# Minibinder mutations against a death-on-curing family toxin

The target was a type II toxin-antitoxin system death-on-curing family toxin from Thiotrichales, or possibly one domain of it.

Target sequence: MAYVLLSVEQIEYLHEEVLYDGELSGLAGDKSLASVLARVEHRLTYGLINDVYELAATYATVLAVGHVFNDGNKRTAFTTMNVCLVLNGIDPQFDVIEAADILIEIAQGKKNEQDLAVWLRNRTTNN

Starting binder: MSEEEIEEELEELRERMRETIEELNEEEAAGSSPSVIQRLVREYVKYLIEYAKLVFYLLAGRAFD

The two are predicted to dock like this:
């Protein structure tokens, strides 16, 4: 499958850029961004990601739920999701407040990546 | 900065992002060089970063991030 994937370096860049003044950059305690991204690649290898919406939702979910960073986890998840969609030819024309609310629910365990993928698929234009 | 002012800025950023994606789609259809495509992606990302910061700032005024 020929999806455009995001690297550790790209996601670290997004994380650093979305921080507010006074927030703490970098990885939380024992976390590894490489391990989080390996989970995305593992799901791709096992056929658990079947379109770009599922890929983008998986990035958002693992970043929002994983608490990989000290601060800005939801902002990083949101920006990574949108970059993933654009790199793979999708124009993300959805209501961003609504998208951010879904990410909050995912972080709370109330929704999962499939819920987000369905929502994205219904709200964005395909290539 | 008021909630109304934030919402106005969000609308401006969305328009910039839409314009950048439209240009990106046109250049891709035209077979433009990778450096042109990369520049447009970076431009989109610049707007998206500011957009994400404001969206979650607005939501933190109601909850948290």
């Amino acid at each position: 499958m020929a999806y455009v994937l995001l690297s550790v370096e790209q996601i670290e860049y997004l994380h650093e850029e979305v921080l507010y003044d006074g927030e703490l950059s970098g990885l939380a305690g024992d976390k590894s961004l490489a391990s989080v991204l390996a989970r995305v690649e593992h799901r791709l290898t096992y056929g658990l990601i079947n379109d770009v919406y599922e890929l983008a939702a998986t990035y958002a979910t693992v970043l929002a739920v994983g608490h990989v960073f000290n601060d800005g986890n939801k902002r990083t998840a949101f920006t990574t999701m949108n970059v993933c969609l654009v790199l793979n030819g999708i124009d993300p024309q959805f209501d961003v407040i609504e998208a951010a609310d879904i990410l909050i629910e995912i972080a709370q365990g109330k929704k999962n990546e499939q819920d987000l993928a369905v929502w994205l698929r219904n709200r964005t234009t395909n290539n | 900065m008021s909630e109304e002012e934030i919402e106005e800025e969000l609308e401006e950023l969305r328009e910039r992002m839409r314009e950048t994606i439209e240009e990106l789609n046109e250049e891709e259809a035209a077979g433009s060089s990778p450096s042109v495509i990369q520049r447009l992606v970076r431009e989109y990302v610049k707007y998206l970063i500011e957009y994400a910061k404001l969206v979650f700032y607005l939501l933190a005024g109601r909850a948290f991030d």

All structures and binding changes were computed rather than measured, with each outcome reflecting how a structure prediction model rated the variant's interface.

## 1. Lys53→Val/Phe56→Ala

On the binder's second helix, Lys53 touched target Val18 and Tyr20, while Phe56 lay against target Lys74, Arg75, Phe78 and Ala100. Predicted binding was greatly reduced, and the starting binder remained the parent. The complex could not be modelled reliably. Shortening both side chains probably removed too much packing surface.

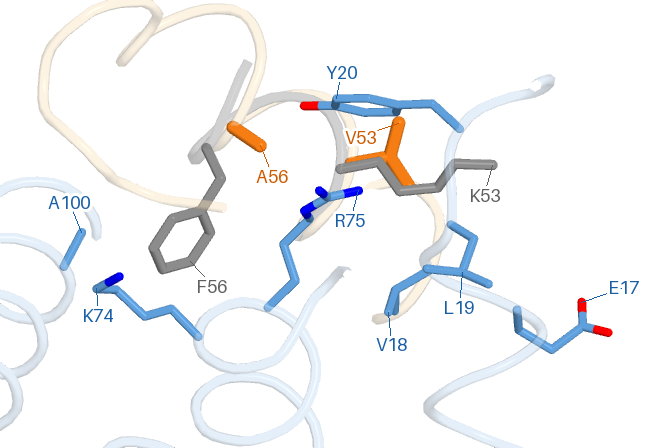
Phe56→Ala and Lys53→Val near target Val18, Tyr20 and Arg75, with old side chains gray, new ones orange and target residues blue. Only one of the repeated predictions is pictured each time, with dashes for its possible hydrogen bonds; some don't hold up in repeat predictions, and the text doesn't count them.

## 2. Ile21→Thr/Val45→Phe

Ile21, on the first helix, packed against target Val86 and Asp91; Val45, on the second, grazed target Tyr13, Leu14 and Val83. The result was a large predicted loss. No dependable placement emerged, although a polar threonine beside Val86 or crowding by the new ring could have been responsible.

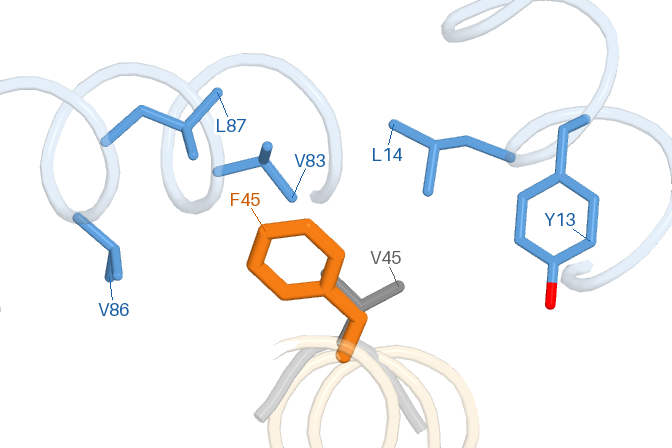
Val45→Phe beside target Tyr13, Leu14 and Val83.

## 3. Tyr57→His/Leu58→Glu

Late in the second helix, Tyr57 made a backbone hydrogen bond with target Tyr20, and Leu58 brushed target Ile97. Computed binding went down. His57 kept the bond and packed against Tyr20, whereas Glu58 had no consistent partner. Replacing a nonpolar side chain with a charge near Ile97 may have contributed.

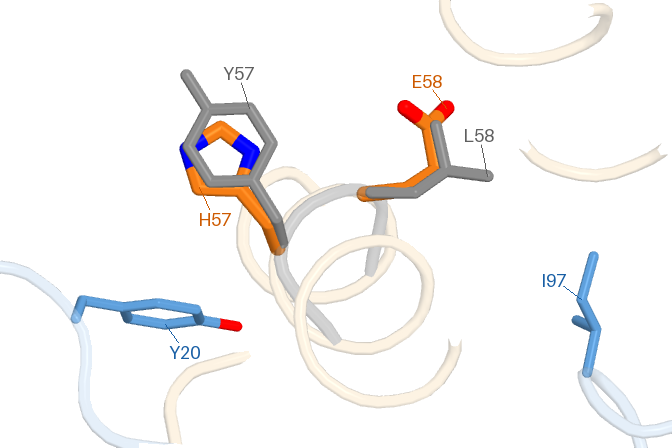
Tyr57→His and Leu58→Glu with target Tyr20 and Ile97.

## 4. Ile49→Val/Tyr51→Phe/Phe56→Leu

Along the second helix, Ile49 contacted target Leu14, Glu17 and Val18, Tyr51 met target Phe78 and Val96, and Phe56 also reached Phe78. This design was expected to be a much weaker binder. Its position on the target was uncertain. Each mutation was conservative, but trimming them all together may have loosened the fit.

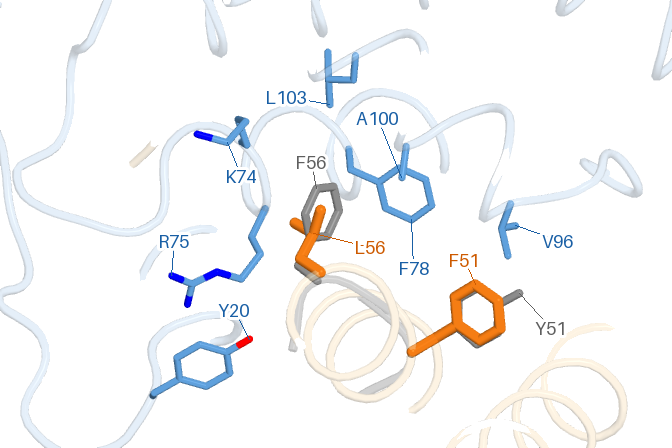
Phe56→Leu and Tyr51→Phe around target Arg75, Phe78 and Val96.

## 5. Ala52→Asn/Phe64→Thr

Ala52, in the second helix, rested on target Phe78, while Phe64, in the C-terminal tail, had no lasting contact. The pair was predicted to be strongly deleterious. Asn52 hydrogen-bonded to target Thr79 and the Arg75 backbone, but binder Tyr51 left Phe78 and binder Leu59 left target Ala100. The larger, polar side chain may have disturbed neighboring packing despite its new bonds.

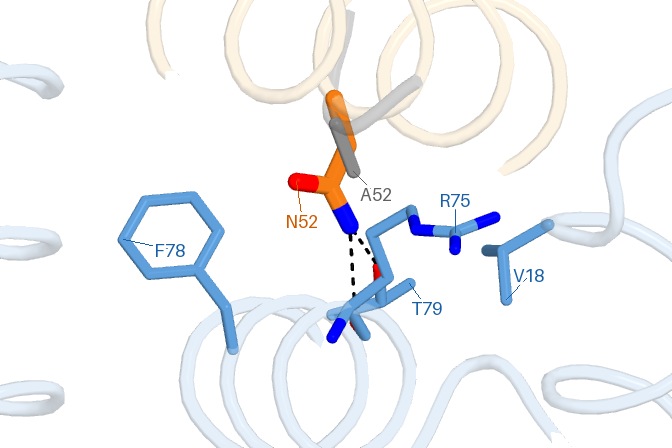
Ala52→Asn among target Arg75, Phe78 and Thr79.

## 6. Leu24→Met/Ile49→Leu/Asp65→Glu

Leu24, on the first helix, skimmed target Val86, Ile49 sat against target Leu14, Glu17 and Val18, and terminal Asp65 had no steady partner. Computed binding fell sharply. Met24 packed more fully on Val86 and Glu65 stayed unengaged, but Leu49 lost Val18. Isoleucine's branching may have suited that patch better, though the mutation was not tested alone.

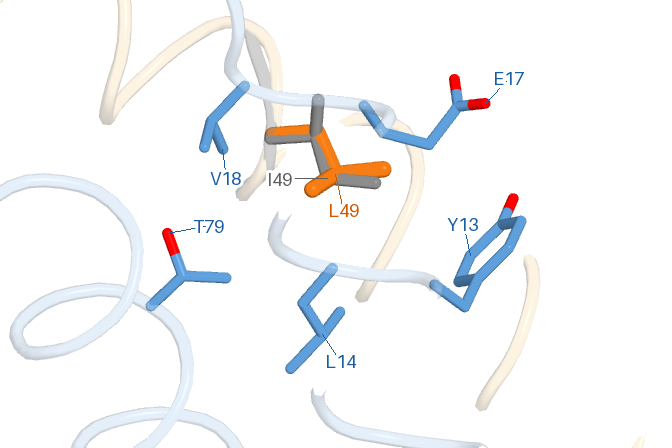
Ile49→Leu facing target Leu14, Glu17 and Val18.

## 7. Ile21→Tyr/Leu24→Val/Leu48→Ala

Ile21 and Leu24 both bordered target Val86, and Leu48, midway along the second helix, packed against target Thr79 and Asn82. A large predicted loss followed. Tyr21 added hydrogen bonds to the backbone of target Gly89 and Asp91, but Val24 disengaged and Ala48 only grazed Thr79. The lost packing probably outweighed anything the tyrosine supplied.

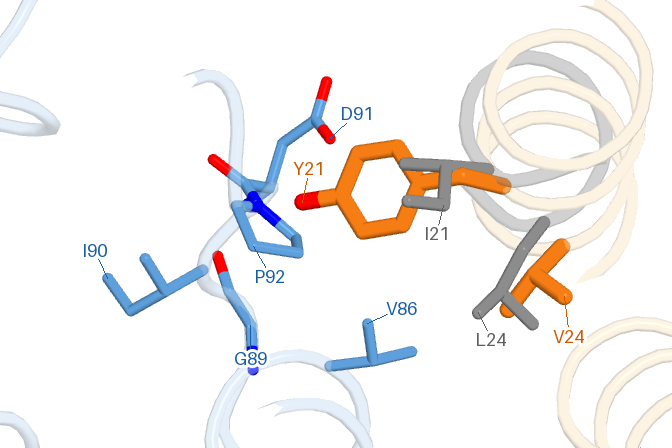
Ile21→Tyr and Leu24→Val near target Val86, Gly89 and Asp91.

## 8. Ile49→Tyr/Tyr57→Thr

Ile49 occupied the target's Leu14, Glu17 and Val18 patch, and Tyr57 was linked to target Tyr20 by a backbone hydrogen bond. Predicted binding was much reduced. The model found no convincing arrangement. Tyrosine may have been too bulky at position 49, and threonine is also a relatively poor helix former.

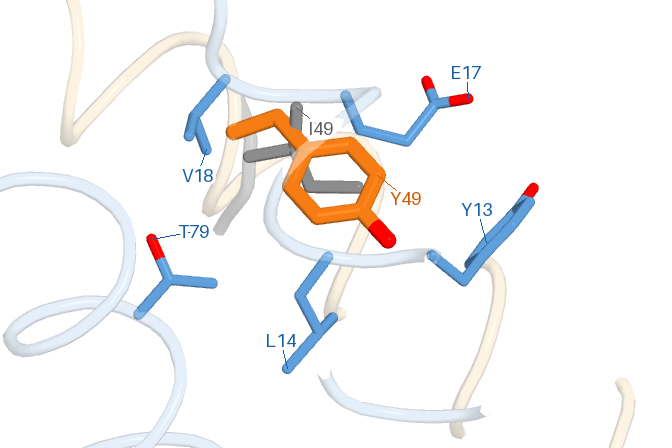
Ile49→Tyr beside target Leu14, Glu17 and Val18.

## 9. Tyr51→His/Ala52→Lys

Both original residues touched target Phe78, with Tyr51 also reaching target Val96. The design was expected to be a far weaker binder. It could not be placed with confidence. A long, charged lysine would plausibly fit poorly where alanine had sat, particularly near the target's positive Lys74 and Arg75.

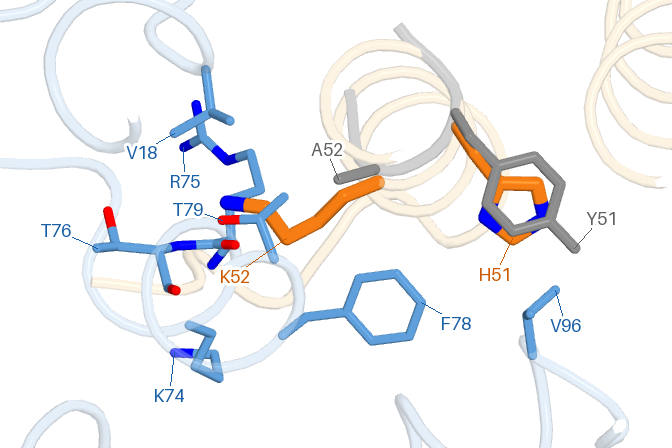
Ala52→Lys and Tyr51→His, laid onto the parent's pose, near target Arg75, Phe78 and Val96.

## 10. Phe56→Leu/Leu59→Arg

Phe56 lay against target Lys74, Arg75, Phe78 and Ala100, and Leu59, near the end of the same helix, against target Ile97 and Ala100. Predicted binding was improved, and this design became the parent.

The binder shifted, bringing Leu56 onto target Val96 and Ile97 and leaving Arg59 only brushing Ile97. Binder Arg42 gained target Tyr13, and binder Tyr44 gained target Asn82. In this pose, the tail's Phe64 packed on Arg75 and Phe78, and its Arg62 formed a salt bridge with target Asp101. The tail apparently took over the site Phe56 had vacated. Leu56 had also appeared in design 4, so its effect seemed to depend on the accompanying mutations.

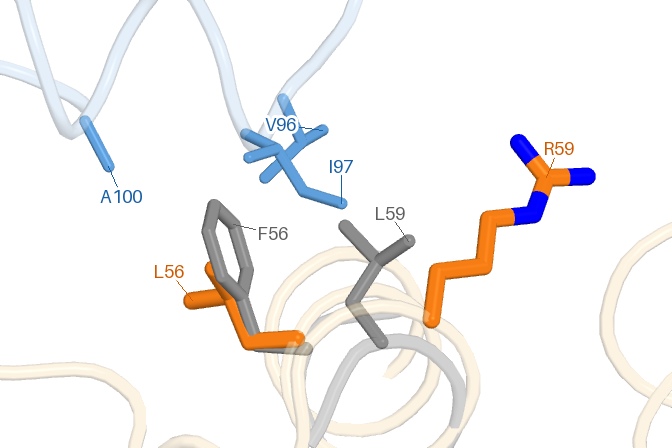
Phe56→Leu and Leu59→Arg with target Val96, Ile97 and Ala100, the old binder laid onto the new pose.

## 11. Ile21→Thr/Glu28→Ala/Phe64→Met

In the new parent, Ile21 packed on target Val86 and Asp91, and first-helix Glu28 grazed target Val86 and Leu87. Phe64 covered target Arg75 and Phe78, with backbone hydrogen bonds to target Tyr20 and Arg75. The combination was predicted to be deleterious. Thr21 lost Val86, Ala28 disengaged, and Met64 kept the packing but not the bonds. Thinner coverage of Val86 was one plausible cause.

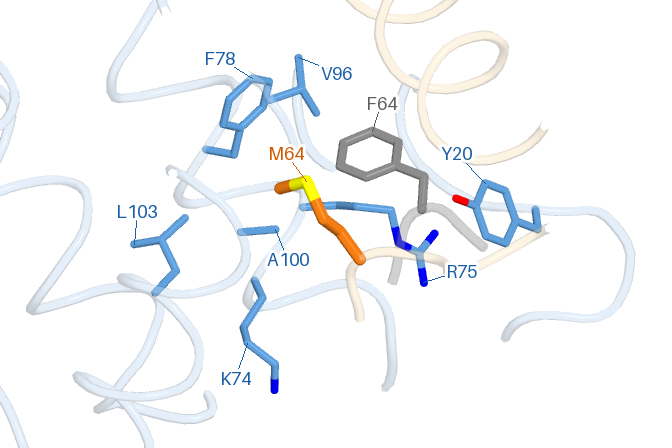
Phe64→Met among target Tyr20, Arg75, Phe78 and Ala100.

## 12. Arg42→Leu/Arg62→Asn

Arg42, on the second helix, leaned on target Tyr13, and Arg62, in the tail, paired with target Asp101. Computed binding went down steeply. Leu42 still touched Tyr13, but Asn62 had no stable contact, and binder Val41 and Tyr44 left target Val83. Losing the salt bridge was the likeliest explanation, since asparagine is short and uncharged.

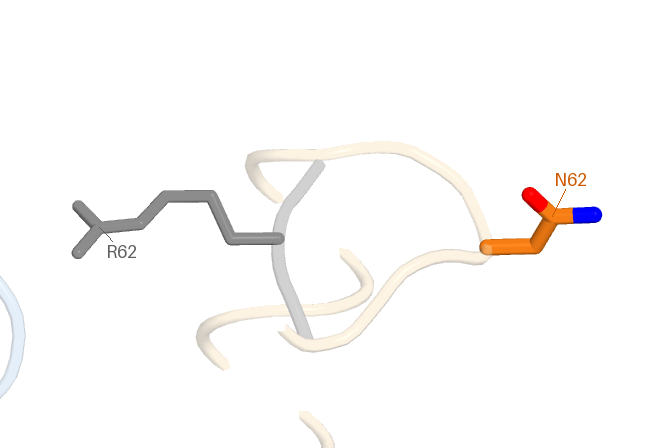
Arg62→Asn, with the old binder laid onto the new pose and no target residue close enough to be drawn.

## 13. Leu24→Met/Gln38→Ile/Arg59→Leu

Leu24 lightly touched target Val86 and Leu87. At opposite ends of the second helix, Gln38 grazed target Gln10 and Tyr13, and Arg59 grazed target Ile97. The mutations brought a large predicted loss, with no reliable model of the complex. Such light contacts did not explain it, although restoring Leu59 may have undermined the shifted pose.

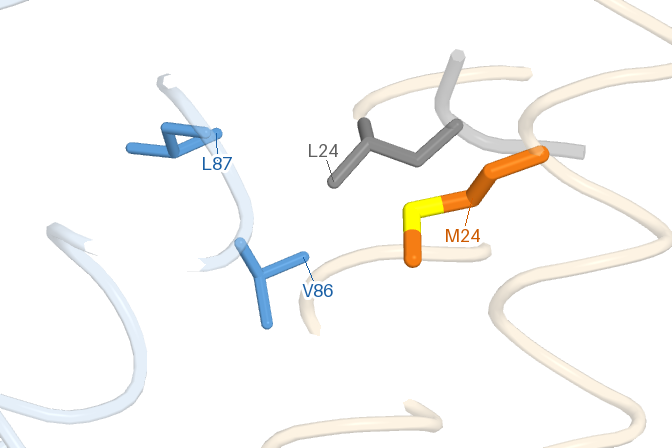
Leu24→Met next to target Val86 and Leu87.

## 14. Leu24→Tyr/Leu56→Ile/Phe64→Val

Leu24 lay at the edge of target Val86 and Leu87, Leu56 packed on target Val96 and Ile97, and Phe64 covered target Arg75 and Phe78. Predicted binding was severely reduced. The binding arrangement was unresolved. Valine may have been too short to replace Phe64, but the altered shapes at 24 and 56 could equally have mattered.

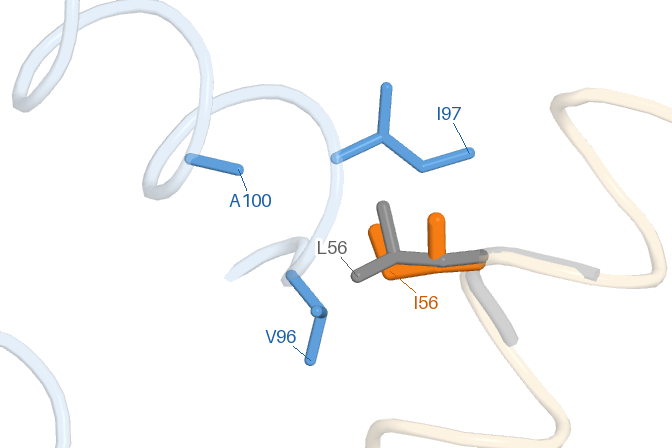
Leu56→Ile, laid onto the parent's pose, with target Val96, Ile97 and Ala100.

## 15. Glu28→Val/Arg62→Trp/Phe64→Asp

Glu28 skimmed target Val86 and Leu87, while Arg62 and Phe64 held the tail to target Asp101 and the Arg75/Phe78 site, respectively. This set was predicted to be highly deleterious. Val28 made no steady contact. Trp62 took over the Arg75/Phe78 site, Asp64 made a backbone hydrogen bond with target Lys74, and binder Arg59 paired with Asp101. However, binder Tyr44, Ala52 and Ala60 lost contacts, suggesting that the rearranged tail unsettled the second helix.

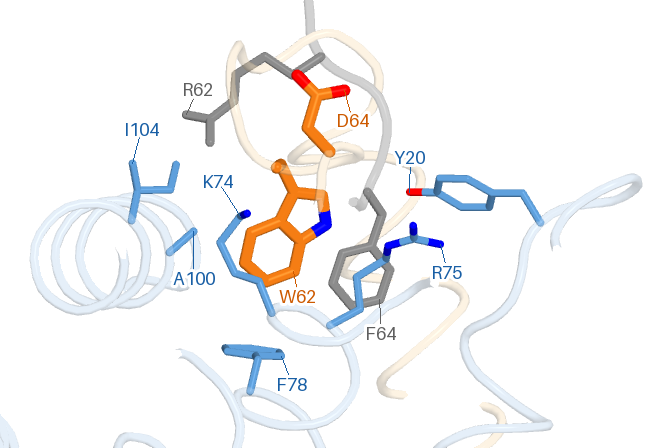
Arg62→Trp and Phe64→Asp near target Lys74, Arg75 and Phe78, the old binder laid onto the new pose.

## 16. Arg18→Thr/Ile21→Val/Asn25→Lys

On the first helix, Arg18 grazed target Asp91, Ile21 packed on target Val86 and Asp91, and Asn25 brushed target Val86 and Gly89. The result was a predicted gain, and the design was adopted as the parent.

Thr18 touched the target only lightly, Val21 kept isoleucine's partners, and Lys25 packed on Gly89. Binder Arg14 gained a salt bridge with Asp91, and binder Val41 regained target Leu87. Removing Arg18 may have freed Asp91 for Arg14, but no single mutation could be credited.

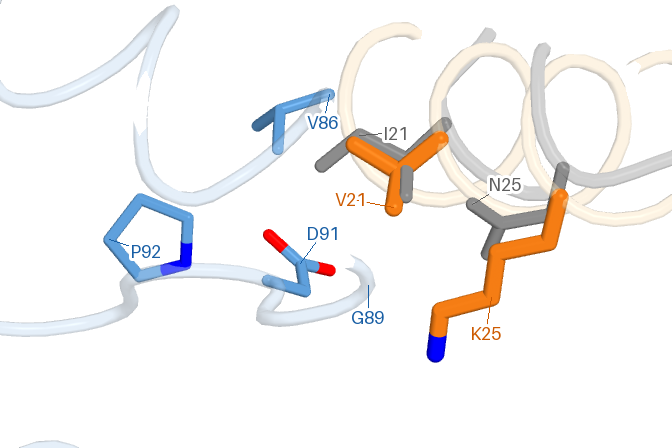
Ile21→Val and Asn25→Lys along target Val86, Gly89 and Asp91.

## 17. Leu48→Gln/Lys53→Gln

Leu48 packed on target Phe78, Thr79 and Asn82, and Lys53 on target Tyr20. Predicted binding was essentially unchanged, and the parent was retained. Gln48 kept Phe78 and Asn82 and hydrogen-bonded to Thr79, while Gln53 only grazed Tyr20. Binder Val41, Val45 and Ala52 lost some packing. Unlike the earlier alanine, glutamine preserved bulk at 48, and its hydrogen bond may have offset those losses.

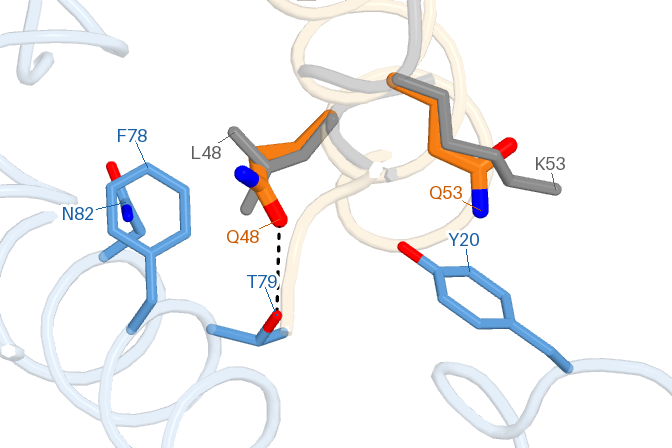
Leu48→Gln and Lys53→Gln with target Tyr20, Phe78, Thr79 and Asn82.

## 18. Arg14→Gln/Lys53→Asp/Phe64→Met

First-helix Arg14 engaged target Asp91, Gln93 and the Pro92 backbone, Lys53 touched target Tyr20, and Phe64 lay on target Arg75 and Phe78. The combination was predicted to be roughly neutral and was not carried forward. Gln14 lost the salt bridge, Asp53 hydrogen-bonded to Tyr20, and Met64 extended its packing to target Ala100. Either these changes compensated for one another, or the Arg14 bridge mattered little.

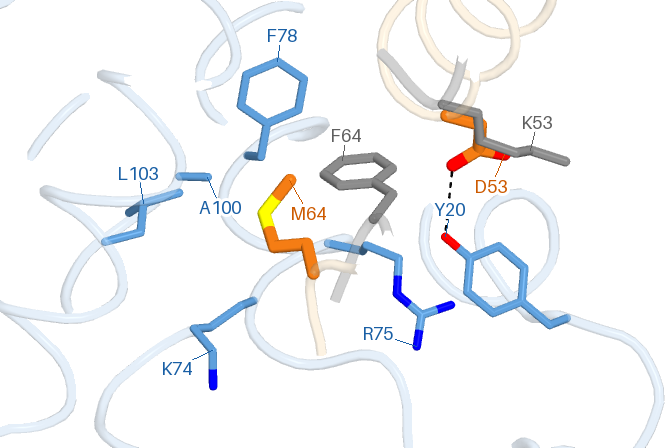
Phe64→Met and Lys53→Asp near target Tyr20, Arg75, Phe78 and Ala100.

## Final design and target preferences

Design 16 was best overall, carrying Arg18→Thr/Ile21→Val/Asn25→Lys/Phe56→Leu/Leu59→Arg. It was expected to be a stronger binder than the starting design, and its interface was modelled with confidence.

Final sequence: MSEEEIEEELEELRERMTETVEELKEEEAAGSSPSVIQRLVREYVKYLIEYAKLVLYLRAGRAFD

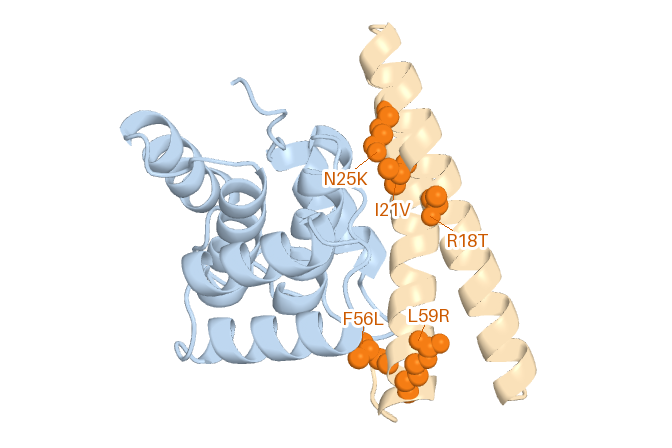
The final complex, with the target pale blue, the binder pale orange and side chains that differ from the start shown as orange spheres.

Because mutations always came in groups, the preferences at individual positions remained inferences. The predictions favored a largely nonpolar second helix: Val41 and Tyr44 on target Val83, Val45 and Ile49 near target Leu14, Glu17 and Val18, and a small Ala52 against target Phe78. Leu56 on target Val96 and Ile97 was favored in combination with Arg59. Position 48 accepted leucine or glutamine, and position 53 tolerated several polar side chains.

On either side, the predictions favored a branched nonpolar residue at 21 against target Val86, a positive Arg62 opposite target Asp101, and phenylalanine, or possibly methionine, at 64 over target Arg75 and Phe78. They disfavored designs that enlarged Val45 or Ala52, replaced Ile49, Leu24 or Arg62, or cut position 48 back to alanine. New hydrogen bonds did not bring a predicted gain where the surrounding packing was lost.